The target is the HTH-type transcriptional regulator / antitoxin HigA, from the Bacteroidota/Chlorobiota group.

Target sequence: MEALRYTVIKSKAQYDSYCALLEEILFSDRSAEREDEVELLTLLIGHYDAQQRESISEDPVTLIKALMQGHGLSQNDLAAIVNRSKGYVSEILNRKKALPKDVIRILSAHFKISQEALNRPYGLTMG

Starting nanobody, numbered sequentially along the chain: QVQLVESGGGLVQPGRSLRLSCAASGYSSDILTMAWYRQAPGKQRELVASILSSGYTMYADSVKGRFTISRDNGKNTVYLQMNSLKPEDTAVYYCNVNYGGYWGQGTQVTVSS

Here is the predicted structure of the unmutated complex.
Amino acid sequence: MEALRYTVIKSKAQYDSYCALLEEILFSDRSAEREDEVELLTLLIGHYDAQQRESISEDPVTLIKALMQGHGLSQNDLAAIVNRSKGYVSEILNRKKALPKDVIRILSAHFKISQEALNRPYGLTMG
Amino acid sequence: QVQLVESGGGLVQPGRSLRLSCAASGYSSDILTMAWYRQAPGKQRELVASILSSGYTMYADSVKGRFTISRDNGKNTVYLQMNSLKPEDTAVYYCNVNYGGYWGQGTQVTVSS
């Protein structure tokens, strides 16, 4: 039984080594067989990147704030994305309102993250 | 469909700077990587710089310290800041997505005294 050359990335150290390997392949001479290797490494690295985006936050509000920062989005931009008022978005971000299902679906589609990550329980501020 | 539109090329003297940009459109799937390649007359197309969605960057040795790749994920746009340009940087520059086989028309960069 042959061992797999590449596996799903499970650690930061593995991630770093796959990025270094991808860089080595990209700047060396390549054959058609190495094109498949570049494609596979790209998918594996991209998968890890997406998981790290979702794992940044223990709760949906922190995750949304991190996504806004990473995409350079203002509260006005977020309001436009979810088709709500600026005030509504501000209350979500200040934990005064919960995320409704339709907003979770829109954000999940827009940022390409799981609905589960946005549906995690979190506390609201009551004053 | 899929389109890659490069811009920002031109004729410049050695030691000067240019900033290239490329807008990607028509993609229905994730754009995982964005990159710049270049092709000089009579040479094969070569990778100049690449940037992952995480912000991890890669550079050809010939451009390290002079070129800076960046991306705006919200606009599916990649940039190449080219400083301290040399005659050997003369080429048509192409952007690329996911190291794929689709290529736009590119943008000409000419560095000549």

All structures and binding changes described here are computational predictions, not experimental observations.

## Variant 1: CDR1 and CDR2

With D30N, S54D and Y56H, the nanobody scores far below the starting design, the initial reference. In that design, binder S54 hydrogen-bonds to target Y15, while binder Y56 lies against target C19 and hydrogen-bonds to E23. D30 has no steady contact. The variant cannot be placed reliably, so its contacts are unknown, but the shorter histidine and the new charge may disturb both CDR2 hydrogen bonds.

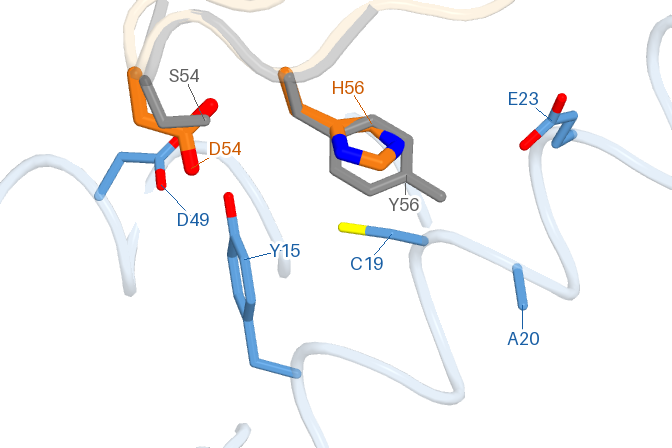
S54D and Y56H laid onto the reference pose near target Y15, C19 and E23, with old side chains gray, new ones orange and target residues blue. In every panel, a dashed line is a polar contact in that particular model; the text goes by what most predictions agree on, which may be fewer bonds.

## Variant 2: Position 32

L32Y makes predicted binding stronger. The CDR1 leucine rests against target T42 and L43, and tyrosine keeps these contacts while also reaching G46. Glycine has no side chain and leaves an open patch on a helix, which a broad, flat ring can plausibly cover. This variant becomes the reference.

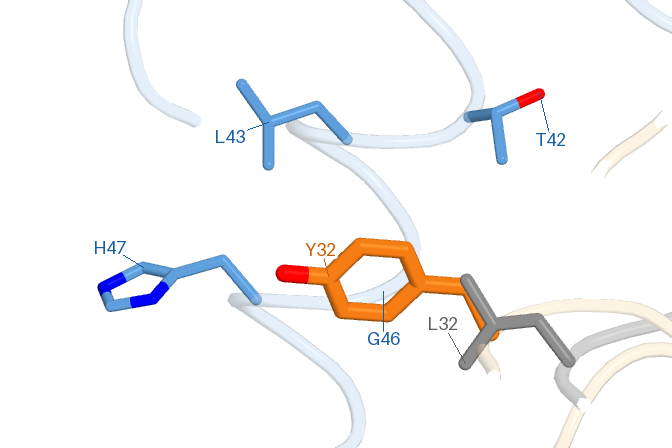
L32Y beside target T42, L43, G46 and H47.

## Variant 3: Position 58

The single replacement M58K scores far below the reference. The CDR2 methionine lies against target L22 and E23, whereas the lysine variant has no dependable pose. A positive charge near E23 might look attractive, but this site probably needs an uncharged side chain that can shield L22 without the cost of stripping water from an ammonium group. M58 stays.

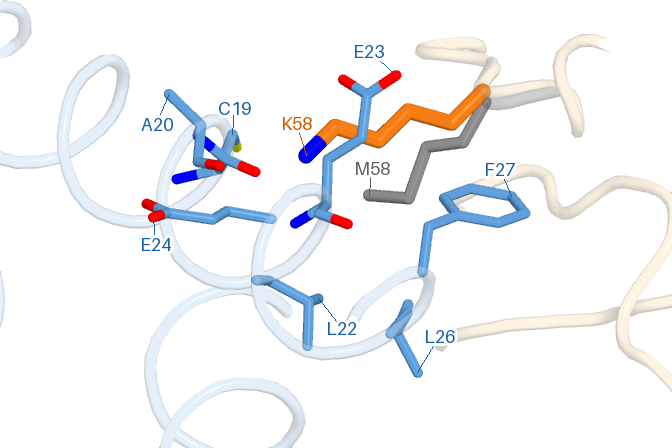
M58K laid onto the reference pose, with nearby target residues including L22, E23, L26 and F27.

## Variant 4: Positions 32, 53 and 54

Predicted binding is much weaker with Y32F, S53I and S54N, and the set is dropped. In the reference, binder S53 hydrogen-bonds to target D49, and S54 to target Y15. Isoleucine cannot make the first bond, asparagine changes the reach of the second, and phenylalanine removes the hydroxyl from the ring covering T42, L43 and G46. With the pose uncertain, these effects cannot be separated.

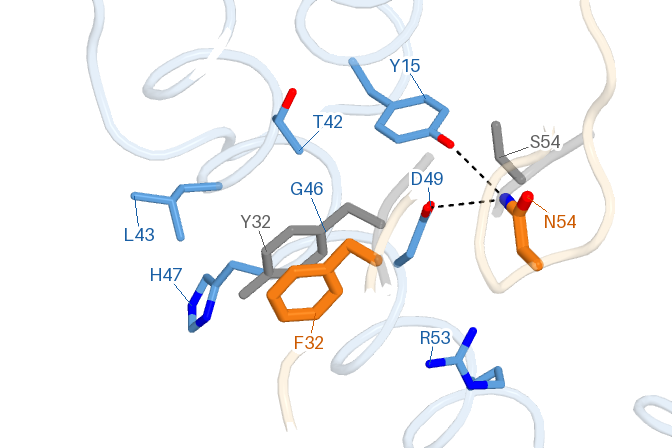
Y32F and S54N among target residues including Y15, T42, L43, G46 and D49.

## Variant 5: Three sites in CDR2

L52I, S53T and Y59W together fall far below the reference and are not kept. Binder L52 only grazes target Y15, C19, I45 and D49, and Y59 just brushes E23 and F27. Threonine retains the hydroxyl that S53 offers D49, yet no reliable pose emerges. Branching near the backbone at 52 and 53, or extra bulk at 59, may distort the loop.

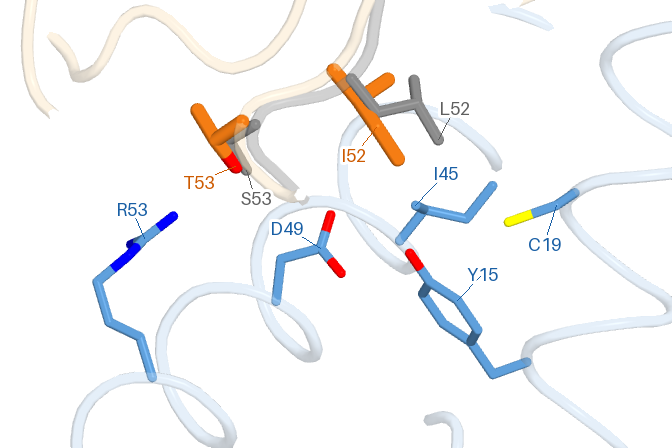
L52I and S53T laid onto the reference pose near target Y15, C19, I45, D49 and R53.

## Variant 6: One site in each CDR

Combining Y32W, S54A and Y99S greatly weakens predicted binding, so the reference stands. Its CDR3 residue Y99 covers a hydrophobic patch of target L22, L26 and V38, which serine is probably too small to span. Alanine cannot hydrogen-bond to target Y15, and tryptophan may crowd the helix at G46. These remain inferences, since the variant's placement is unresolved.

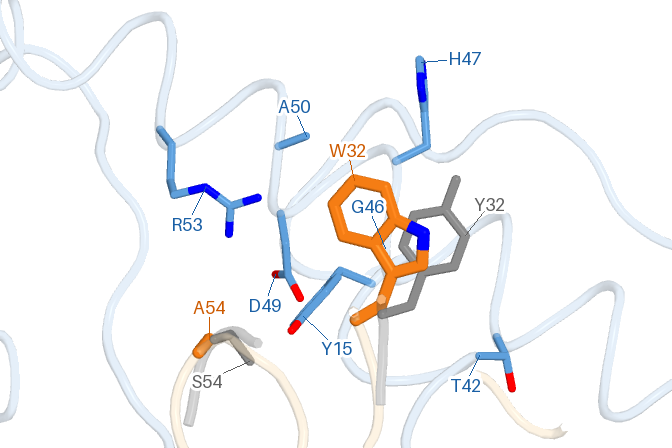
Y32W and S54A with target residues including Y15, T42, G46 and H47.

## Variant 7: Positions 52, 53 and 99

The variant carrying L52Y, S53M and Y99I scores far lower and is set aside. Methionine gives up the serine hydroxyl directed at target D49, and tyrosine adds bulk at the lightly engaged position 52. Isoleucine keeps position 99 hydrophobic but may cover target L22, L26 and V38 less well than a ring. No trustworthy pose is available to test these ideas.

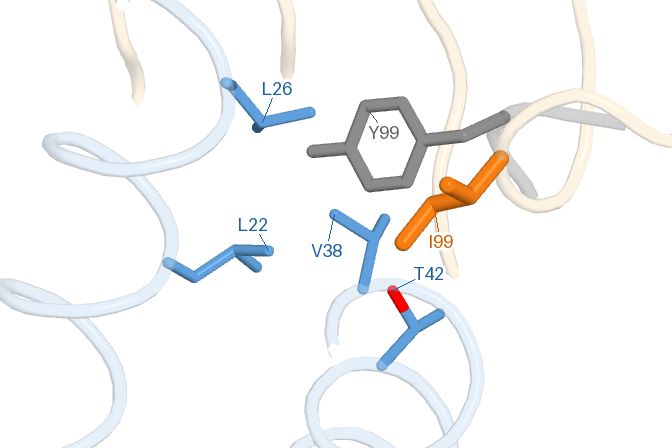
Y99I laid onto the reference pose beside target L22, L26, V38 and T42.

## Variant 8: Positions 53, 56 and 99

For S53E, Y56S and Y99R, predicted binding is far weaker, and the reference is retained. Binder Y56 loses the ring that meets target C19, while position 99 gains a charge where it faced L22, L26 and V38. Glutamate also replaces the hydrogen-bond partner of target D49. The binding arrangement becomes uncertain, and no single replacement can be blamed.

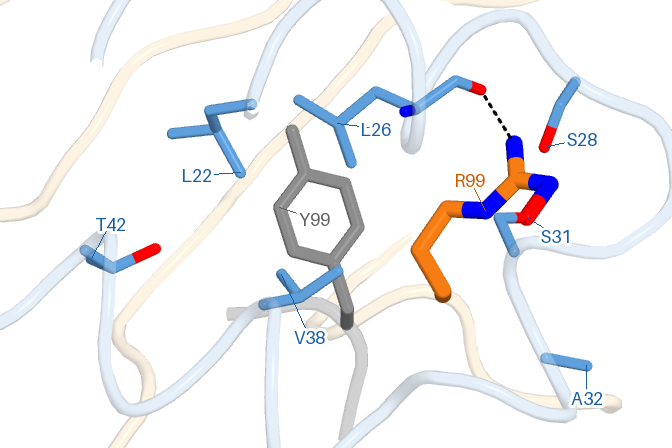
Y99R with target residues including L22, L26, V38 and T42.

## Variant 9: Positions 33, 59 and 98

T33Q, Y59R and N98I leave the design far below the reference, and none is carried forward. Binder Q33 turns a faint contact with target T42 into a hydrogen bond. R59 brushes E23 and F27 as tyrosine did, and the slight contact at 98 shifts from T42 to L26 and V38.

Elsewhere, binder S54 takes over the bond to target D49 from S53, and M58 gains contact with L26, but Y99 loses its packing against L22 and L26. The new polar contact may not repay that lost hydrophobic cover.

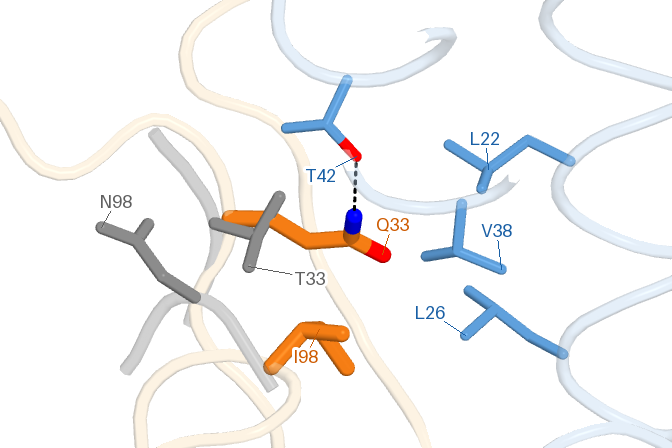
T33Q and N98I near target L22, L26, V38 and T42, with the old binder laid onto the new pose.

## Variant 10: Positions 52, 53 and 99 again

L52Y, S53L and Y99T give much weaker predicted binding and are discarded. As in variant 7, a ring enters position 52, a nonpolar side chain replaces the partner of target D49, and the ring over L22, L26 and V38 disappears. The pose is again unresolved, so the shared features are suspects without any being isolated.

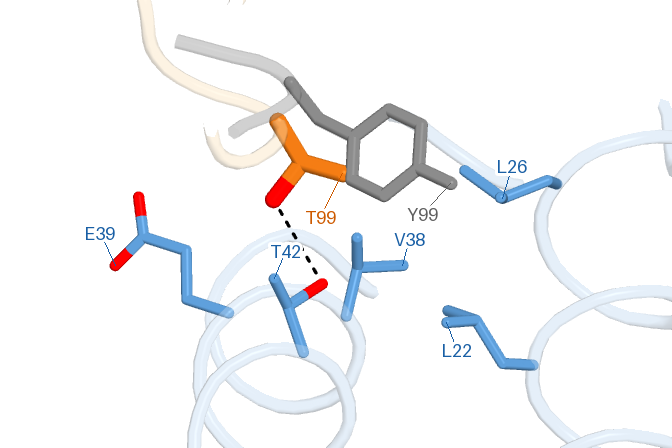
Y99T beside target L22, L26, V38, E39 and T42.

## Variant 11: Positions 52, 99 and 100

With L52F, Y99F and G100K, the design scores above the reference. Binder F52 sits against target L22, T42 and I45, where leucine made only glancing contacts nearby. F99 keeps L26 and V38 and trades L22 for T42. K100 forms a salt bridge with target E39, whereas glycine had no steady contact.

The hydrogen bond from binder S53 to target D49 is lost, so it is evidently dispensable here. Fuller hydrophobic packing and the charge pair probably outweigh it, though their shares are unknown. All three replacements enter the reference.

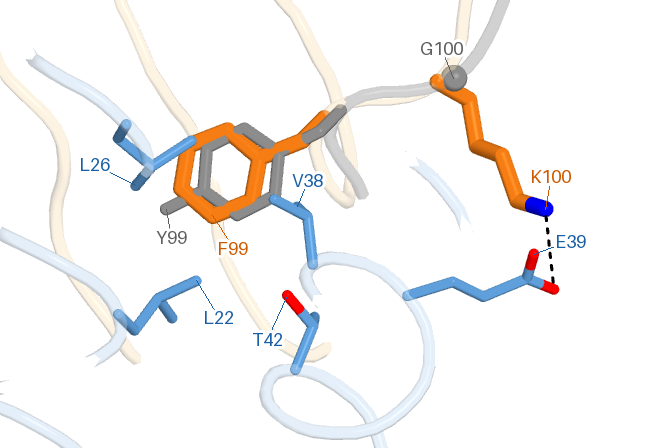
Y99F and G100K with target L22, L26, V38, E39 and T42.

## Variant 12: Positions 28, 53 and 101

Predicted binding is stronger with S28T, S53E and G101D, which together form the new reference. Binder S53 had been only skimming target D49 and R53, and the longer glutamate now lies along target R53 in a salt bridge. Binder positions 28 and 101 have no steady contact before or after, making the bridge the likeliest explanation, though it is not tested alone. S53E also appeared in variant 8, where its companions or the earlier background may have masked a benefit.

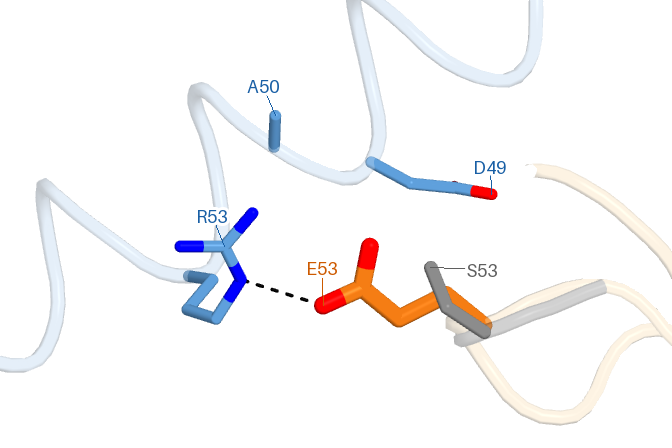
Binder replacement S53E beside target D49, A50 and R53.

## Variant 13: Three aromatic hydroxyls

Y32F, F52Y and Y59F score far below the reference, which is kept. Each only removes or adds a hydroxyl, yet the variant cannot be positioned with confidence. One possibility is that a polar tip at 52 fits poorly against target L22, T42 and I45. The hydroxyls at 32 and 59 could also matter, although their reference contacts do not explain why.

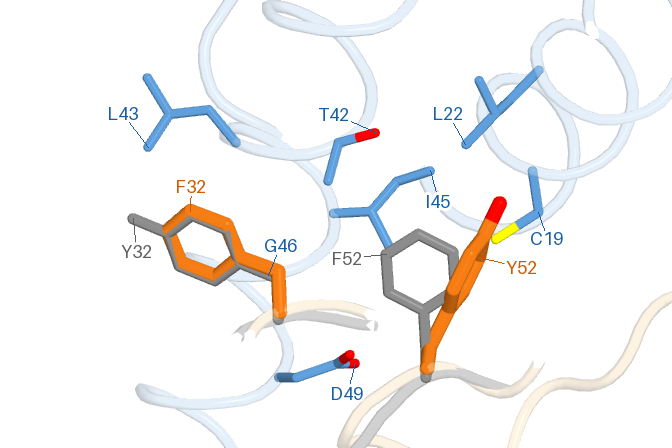
F52Y and Y32F laid onto the reference pose, with target residues including L22, T42, L43, I45 and G46.

## Variant 14: Positions 32, 52 and 54

Introducing Y32W, F52N and S54Y makes predicted binding far weaker, and the reference is unchanged. Asparagine replaces the ring against target L22, T42 and I45 with a small polar group. Meanwhile, larger side chains must fit over G46 and at the serine that bonds to Y15. Lost packing and crowding are both plausible, but no dependable pose distinguishes them.

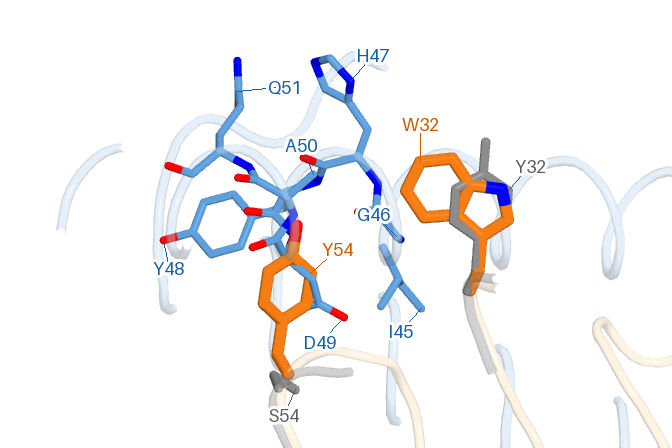
Y32W and S54Y laid onto the reference pose beside target residues I45 through Q51.

## Variant 15: Consecutive CDR2 sites

F52S, E53Q and S54K drop the design far below the reference and are not adopted. Serine removes the ring contacting target L22, T42 and I45, and neutral glutamine cannot form the salt bridge to target R53. Lysine is much longer than the serine that bonds to Y15. The placement is uncertain, plausibly because neighboring anchors change at once.

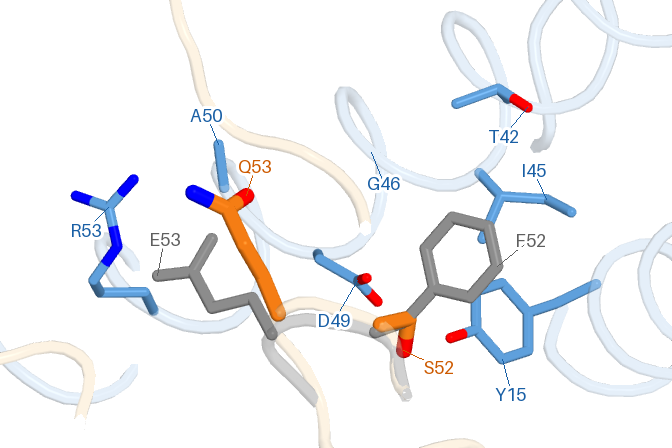
F52S and E53Q laid onto the reference pose, with target residues including T42, I45, D49 and R53.

## Variant 16: Larger side chains in CDR2

With F52Y, E53W and Y56W, predicted binding is much weaker, and the reference holds. Tryptophan at 53 removes the charge paired with target R53, and at 56 it enlarges the ring against C19. No reliable pose results. Every variant with tyrosine at 52 scores poorly, though always alongside other replacements.

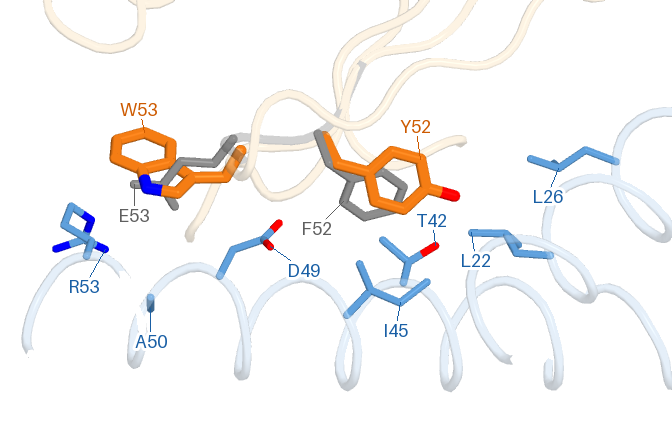
F52Y and E53W laid onto the reference pose, with target residues including L22, T42, I45 and R53.

## The resulting design

Variant 12 is the best overall. It carries S28T, L32Y, L52F, S53E, Y99F, G100K and G101D and scores far above the start, with moderate confidence in its predicted interface.

Final sequence: QVQLVESGGGLVQPGRSLRLSCAASGYTSDIYTMAWYRQAPGKQRELVASIFESGYTMYADSVKGRFTISRDNGKNTVYLQMNSLKPEDTAVYYCNVNFKDYWGQGTQVTVSS

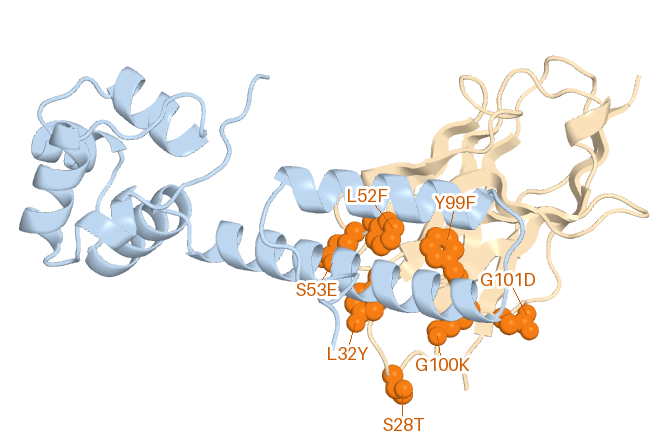
The final complex, with the target pale blue, the binder pale orange and side chains that differ from the start as orange spheres.

## What the target wants

The predictions favor aromatic cover on the target's helices: binder Y32 over T42, L43 and G46, F52 against L22, T42 and I45, and F99 against L26 and V38. Uncharged M58 meets L22 and E23. The framework also contributes, with L47 against target L26 and F27, and A60 against F27.

Around this core, the favored design pairs binder E53 with target R53 and binder K100 with target E39. It keeps a small hydrogen-bonding serine at 54 for target Y15 and a tyrosine at 56 against C19.

The clearest replacement to avoid is lysine at 58. The predictions also disfavor sets that remove the ring at 99, put polar groups at 52, or replace Y32, S54 or Y56. Those warnings are less specific, because only L32Y and M58K are tested singly.